# Fitting a nanobody to a PadR family regulator

A methionine lies along one helix of our target, its flexible, oily side chain set among a mix of hydrophobic and charged neighbours. The target is a PadR family transcriptional regulator from Halobacteria, possibly just one domain of it, and the binder is a nanobody. Both the structures and the verdicts on whether an edit helps, harms or leaves binding alone come from computation, not measurement.

Target sequence: MATFTGFQRDQLMVIAGLDNPSGQALKEDLEKEYDSEINHGRLYPNLDTLVYSGFVEKGTIDRRTNSHQITEEGRSALTDHLEWEQQYF

Starting nanobody: EVQLVESGGGLVQPGGSLRLSCAASGRFARYLNMAWFRQAPGQEREFVAGINANGGSTLYADSVRGRFTNSRDNSKNTLYLQMNSLRAEDTAVYYCAAMLSTGGSPYIPASDVIYWGQGTLVTVSS

Numbering is sequential along each chain, with no antibody scheme applied. At the start, the nanobody's CDR1 loop lies against the target's Met13 and nearby residues, with Phe28 and Tyr31 reaching into that surface. Its CDR3 loop meets the helix running from the target's Arg75 to Gln86. Every edit is to the nanobody, and each mutant is built on, and compared with, the running best.

## 1. S101A

S101A leaves predicted affinity about the same. In CDR3, Ser101 hydrogen-bonds to the backbone of the target's Ala16, and its own backbone bonds to the target's Arg75. Alanine has no hydroxyl and keeps only the second bond, so the first appears dispensable. The starting design remains the running best.

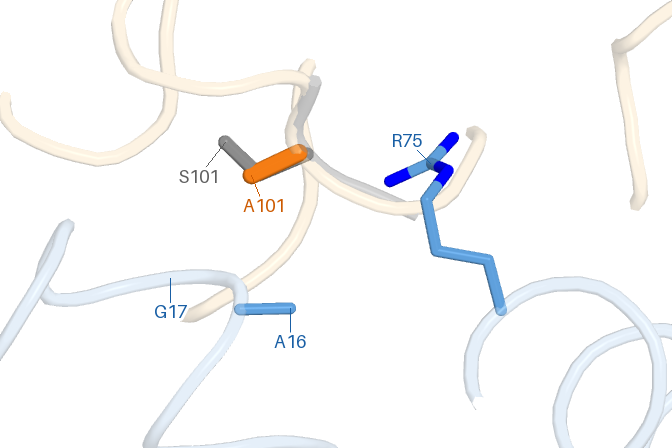
S101A, with the old side chain in gray, the new one in orange, and the target's Ala16, Gly17 and Arg75 in blue. The close-ups each come from a single predicted structure, whose polar contacts are dashed; the discussion ignores those that don't recur across predictions.

## 2. L100V

With L100V, predicted affinity increases. Leu100 of CDR3 rests against the target's Arg75, Leu78 and Thr79, and the shorter valine gives up Thr79. Over in CDR2, Ala53 now meets the target's Gly17, so a compact side chain may let the nanobody seat itself better. The gain comes despite like charges drawing close: the nanobody's Glu1 to the target's Glu85, and its Arg27 to Arg9. This mutant becomes the running best.

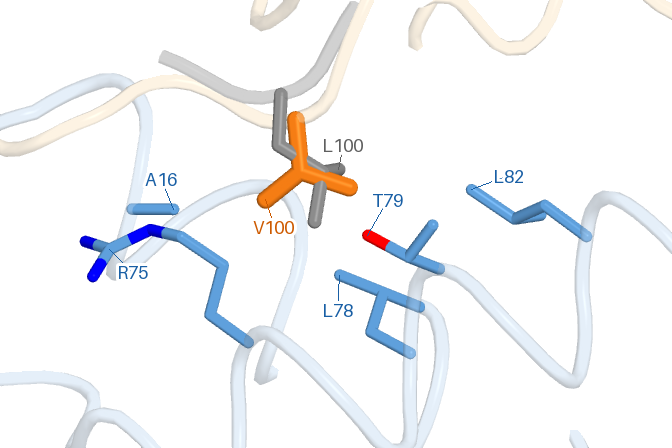
L100V beside the target's Arg75, Leu78, Thr79 and Leu82.

## 3. R27S+Y31R

R27S+Y31R is far less likely to bind, by the model. No reliable pose emerges, so only the old CDR1 contacts can guide us. Arg27 sits near the target's like-charged Arg9. Tyr31 covers the target's Val14, Gly17, Leu18, Asp29 and Glu33 and hydrogen-bonds to Asp29. Losing that ring is the likelier problem, though the edits are not separated. Both are dropped.

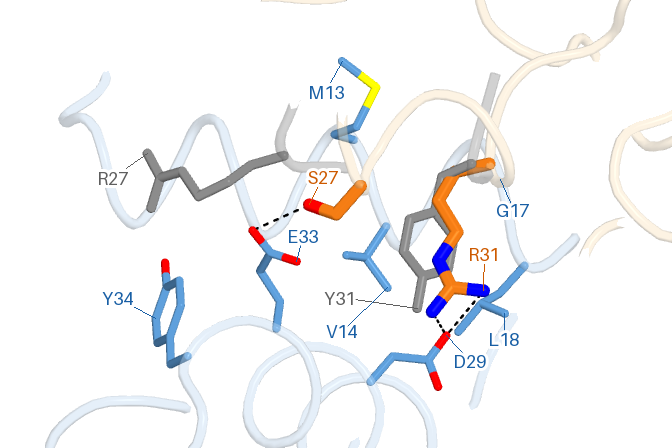
R27S+Y31R, with target residues including Val14, Leu18, Asp29, Glu33 and Tyr34.

## 4. V100F+Y115T

Predicted affinity decreases sharply with V100F+Y115T. Phe100 keeps the target's Leu78 and reaches Met13, but loses valine's contact with Arg75. Further along CDR3, threonine fails to hold the target's Gln86 as Tyr115 does, and Ile114 slips off the target's Thr79 and Glu83. A bulky ring may be displacing the loop, the tyrosine may be missed, or both. We keep Val100 and Tyr115.

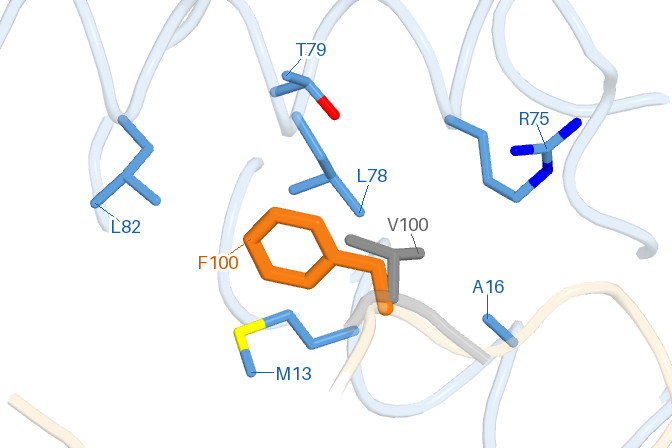
V100F among the target's Met13, Arg75, Leu78 and Leu82.

## 5. Y31E+Y115F

Y31E+Y115F brings a large decrease in predicted affinity, and the model cannot place the nanobody with any certainty. Glutamate at 31 would replace a ring with a negative charge beside the target's acidic Asp29 and Glu33. Y115F only removes a hydroxyl from the ring touching the target's Gln86. Chemistry points to Y31E, without proving it, and neither edit stays.

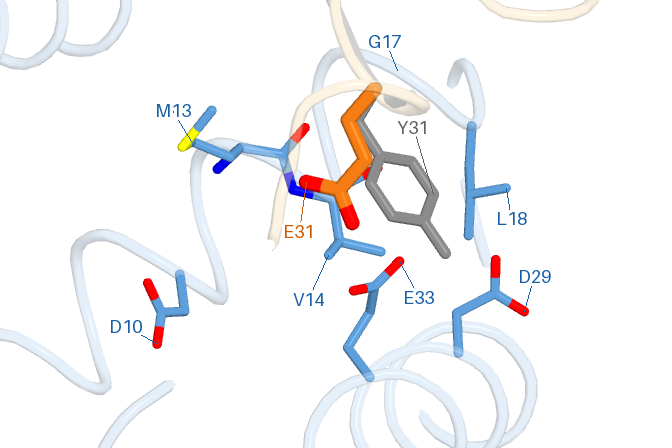
Y31E laid onto the earlier design's pose, near the target's Val14, Leu18, Asp29 and Glu33.

## 6. I114V

By the model, I114V is about as likely to bind as the running best. Valine at this CDR3 position still touches the target's Thr79, Leu82 and Glu83, and its backbone makes a hydrogen bond to Gln86. Isoleucine's extra carbon seems to add little, but with nothing gained, Ile114 stays.

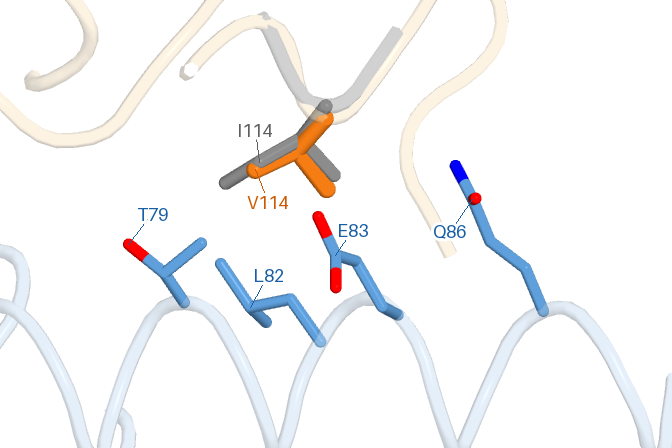
I114V against the target's Thr79, Leu82, Glu83 and Gln86.

## 7. S101P

S101P makes no real difference to predicted affinity. Proline still leans on the target's Ala16, but loses serine's hydrogen bonds to Ala16 and Arg75. The backbone of the neighbouring Val100 takes over the bond to Arg75, which may compensate. The running best is unchanged.

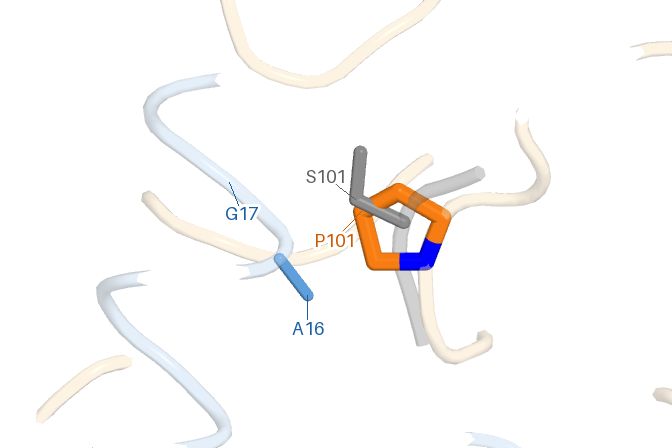
S101P next to the target's Ala16 and Gly17.

## 8. G103N

Predicted affinity holds steady with G103N. Gly103 of CDR3 only grazes the target, whereas asparagine lies against the target's Gln69 and hydrogen-bonds to the backbone of Ile70. Meanwhile the nanobody's Ser101 loses its bond to the target's Ala16. The loop may simply be trading one polar contact for another, and the edit is not kept.

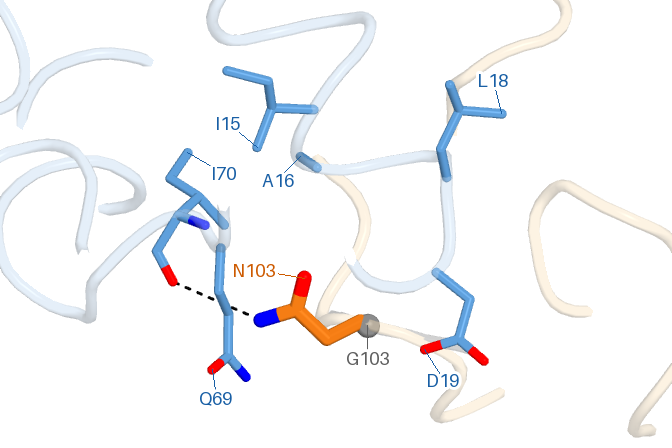
G103N with target residues including Ala16, Asp19, Gln69 and Ile70.

## 9. L32F+S101P

L32F+S101P is more likely to bind, by the model. In CDR1, Leu32 touches only the target's Met13, while phenylalanine spans Met13 and Leu82. The nanobody's Tyr31 now reaches Met13 too. Pro101 again rests on the target's Ala16 without serine's hydrogen bonds.

Since S101P alone is neutral on the same background, the gain probably belongs to Phe32, whose broad ring links hydrophobic side chains on separate helices. Both edits enter the running best.

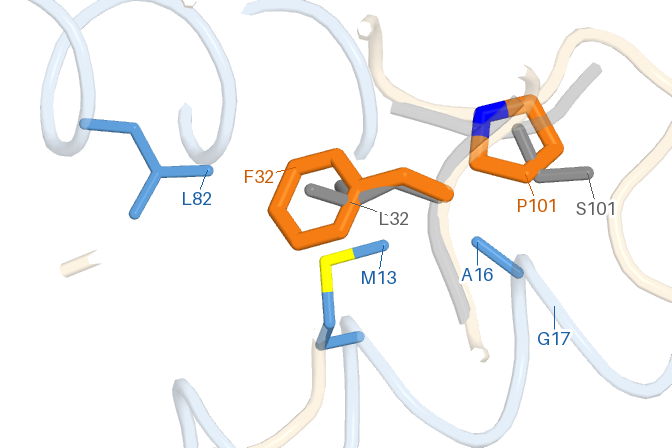
L32F+S101P with the target's Met13, Ala16, Gly17 and Leu82.

## 10. S105I+I114V

With S105I+I114V, predicted affinity stays roughly level. Neither serine nor isoleucine at CDR3 position 105 makes lasting contact with the target. Val114 lets go of the target's Thr79 and Glu83 but retains Leu82 and the backbone bond to Gln86, which may be what counts most there. Neither edit is carried forward.

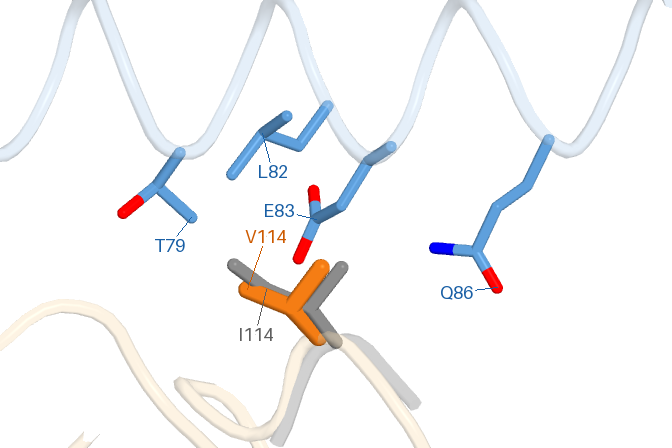
I114V near the target's Thr79, Leu82, Glu83 and Gln86.

## 11. M99A+T102L

M99A+T102L increases predicted affinity. Both edits are in CDR3, where position 99 just brushes the target's Arg75 before and after. Thr102 touches only Arg75, but leucine extends to the target's Ile70 and Glu72 as well. The nanobody's Asp112 also comes up against Arg75.

Leucine suits a surface formed by an isoleucine and the carbon stems of charged side chains. It is the more visible explanation, though Ala99 could help by reshaping the loop. The pair joins the running best.

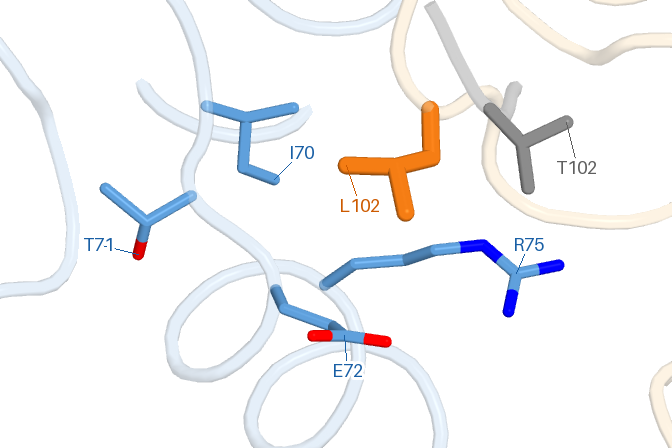
T102L beside the target's Ile70, Thr71, Glu72 and Arg75.

## 12. F28V+Y31S

For F28V+Y31S, predicted affinity decreases steeply, and no trustworthy complex forms. Phe28 spreads across the target's Asp10, Met13, Val14, Leu30 and Glu33, while Tyr31 covers the adjoining surface and bonds to Asp29. Valine and serine are probably too small to replace these rings, though we cannot divide the loss between them. The mutant is set aside.

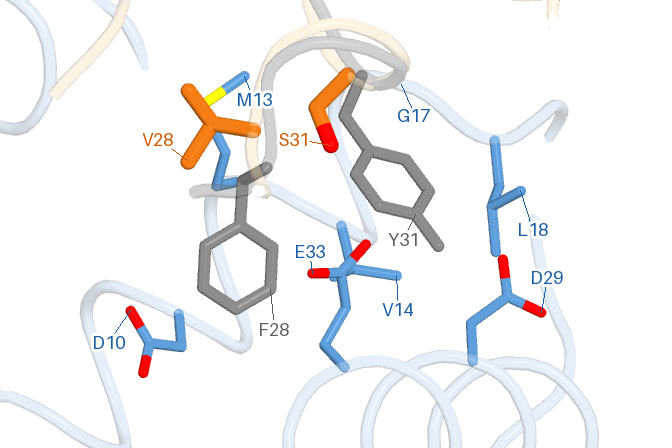
F28V+Y31S laid onto the earlier design's pose, with target residues including Met13, Val14, Asp29 and Glu33.

## 13. V100L+I114L

The model rates V100L+I114L less likely to bind. Leu100 adds the target's Thr79 and Leu82 to valine's contacts, and Leu114 keeps the same partners as isoleucine. However, the nanobody's Asp112 no longer lies against the target's Arg75. The edits are not isolated here, but the result agrees with mutant 2: extra bulk at 100 may touch more while fitting less well. Both are discarded.

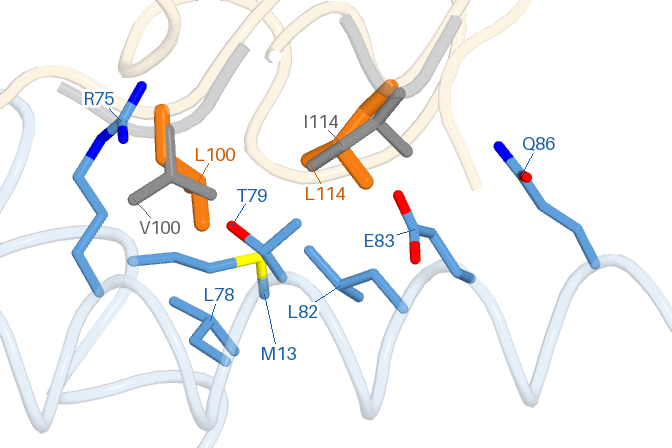
V100L+I114L along the target's Arg75, Leu78, Thr79, Leu82 and Gln86.

## 14. F28Y+P101K

F28Y+P101K produces a large decrease in predicted affinity. Tyr28 gains a hydrogen bond to the target's Asp10 but loses phenylalanine's contact with Leu30. Lys101 touches the target's Ala16, as proline does. The hydroxyl may pull the ring off its hydrophobic seat, or lysine's charge may be unwelcome near the target's Arg75. The contacts do not settle which, and the running best stands.

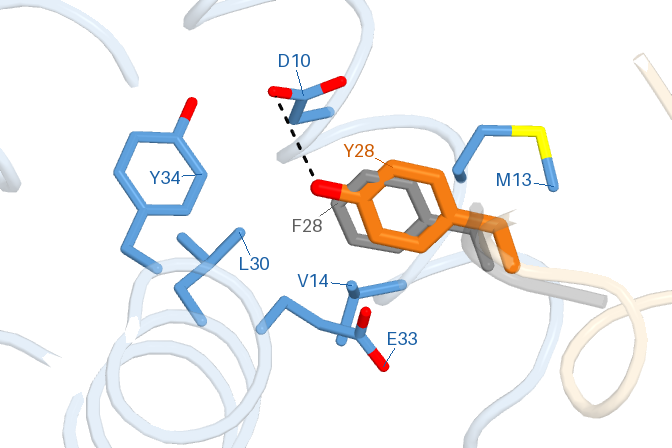
F28Y among the target's Asp10, Met13, Val14, Leu30 and Glu33.

## 15. N54S+P101G

After N54S+P101G, predicted affinity is essentially unchanged. CDR2 position 54 only skims the target's Gly17 with either side chain. Gly101 loosens proline's contact with the target's Ala16, while the backbone of the nanobody's Phe28 gains a hydrogen bond to the target's Glu33. Position 101 seems to tolerate a range of small residues. We keep Asn54 and Pro101.

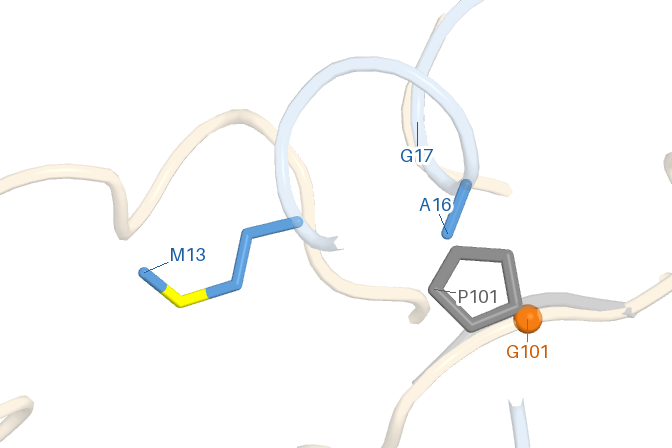
P101G near the target's Met13, Ala16 and Gly17.

## 16. R27V+F32I

R27V+F32I decreases predicted affinity. Arg27, though close to the target's Arg9, forms a salt bridge with Asp10 in the running best, and valine makes no stable contact. Ile32 loses the target's Leu82 and hardly reaches Met13, from which the nanobody's Tyr31 also withdraws. The lost salt bridge and the thinner hydrophobic cover could each contribute. Neither edit is adopted.

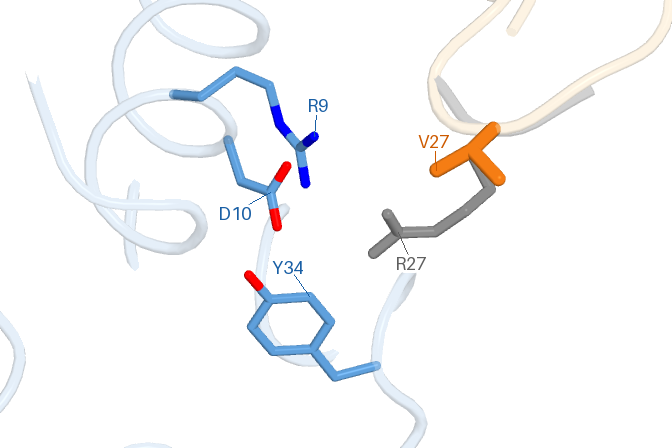
R27V with the target's Arg9, Asp10 and Tyr34.

## 17. F28I+P101I

By the model, F28I+P101I is much less likely to bind. Of phenylalanine's broad footprint on the target, Ile28 retains only Met13. Ile101 leaves the target's Ala16, and the nanobody's Asp112 loses its salt bridge with Arg75. Hydrophobicity alone seems unable to replace a flat ring, but both loops are disturbed, so either edit may be responsible. The mutant is dropped.

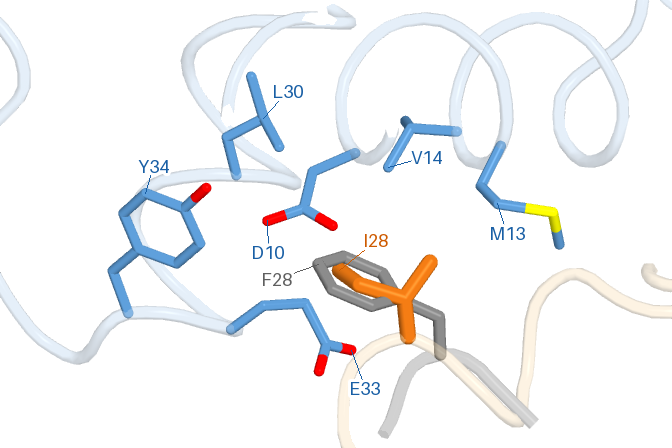
F28I amid the target's Asp10, Met13, Val14, Leu30 and Glu33.

## 18. I114V

On this background, I114V leaves predicted affinity about where it is. Valine gives up the target's Glu83 but holds Thr79, Leu82 and the backbone bond to Gln86. As before, the two branched side chains look interchangeable, and Ile114 remains.

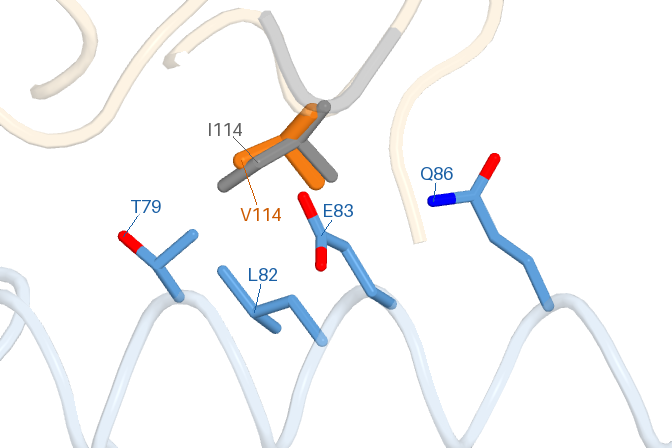
I114V facing the target's Thr79, Leu82, Glu83 and Gln86.

## What this target wants

The best design overall is mutant 11, which carries L32F+M99A+L100V+S101P+T102L. It has a confidently modelled interface and far higher predicted affinity than the start.

Final nanobody: EVQLVESGGGLVQPGGSLRLSCAASGRFARYFNMAWFRQAPGQEREFVAGINANGGSTLYADSVRGRFTNSRDNSKNTLYLQMNSLRAEDTAVYYCAAAVPLGGSPYIPASDVIYWGQGTLVTVSS

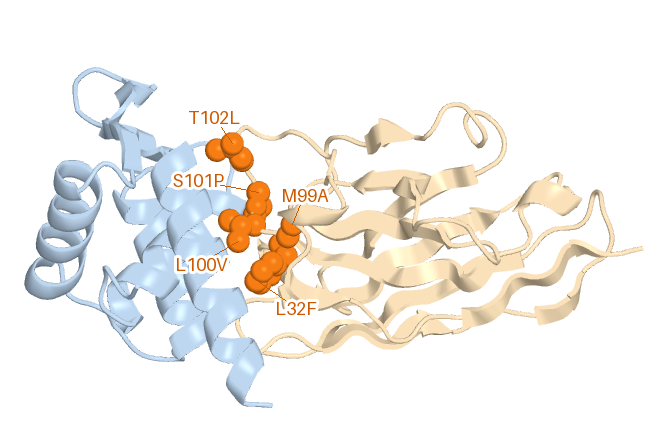
The final complex, with the target in pale blue, the nanobody in pale orange and the side chains that differ from the start as orange spheres.

In CDR1, the predictions favor aromatic rings around the target's Met13. Phe28 covers Val14 and Leu30, Tyr31 pairs its ring with a hydrogen bond to Asp29, and Phe32 bridges to Leu82. Every mutant that changes 28 or 31 fares far worse in the model, although each carries a second edit.

In CDR3, they favor a close fit around the target's Arg75: compact valine at 100, a small residue or proline at 101, and leucine at 102, tested together with Ala99. The nanobody's Asp112 supplies a salt bridge to that arginine. Position 114 takes isoleucine or valine against the target's Leu82, and Tyr115 lies against Gln86.

The predictions argue against replacing the CDR1 rings with small, branched or charged side chains, and against adding bulk at 100. Nor does an extra hydrogen bond guarantee a gain, since neither mutant that adds one from a side chain, at 28 or at 103, improves predicted affinity.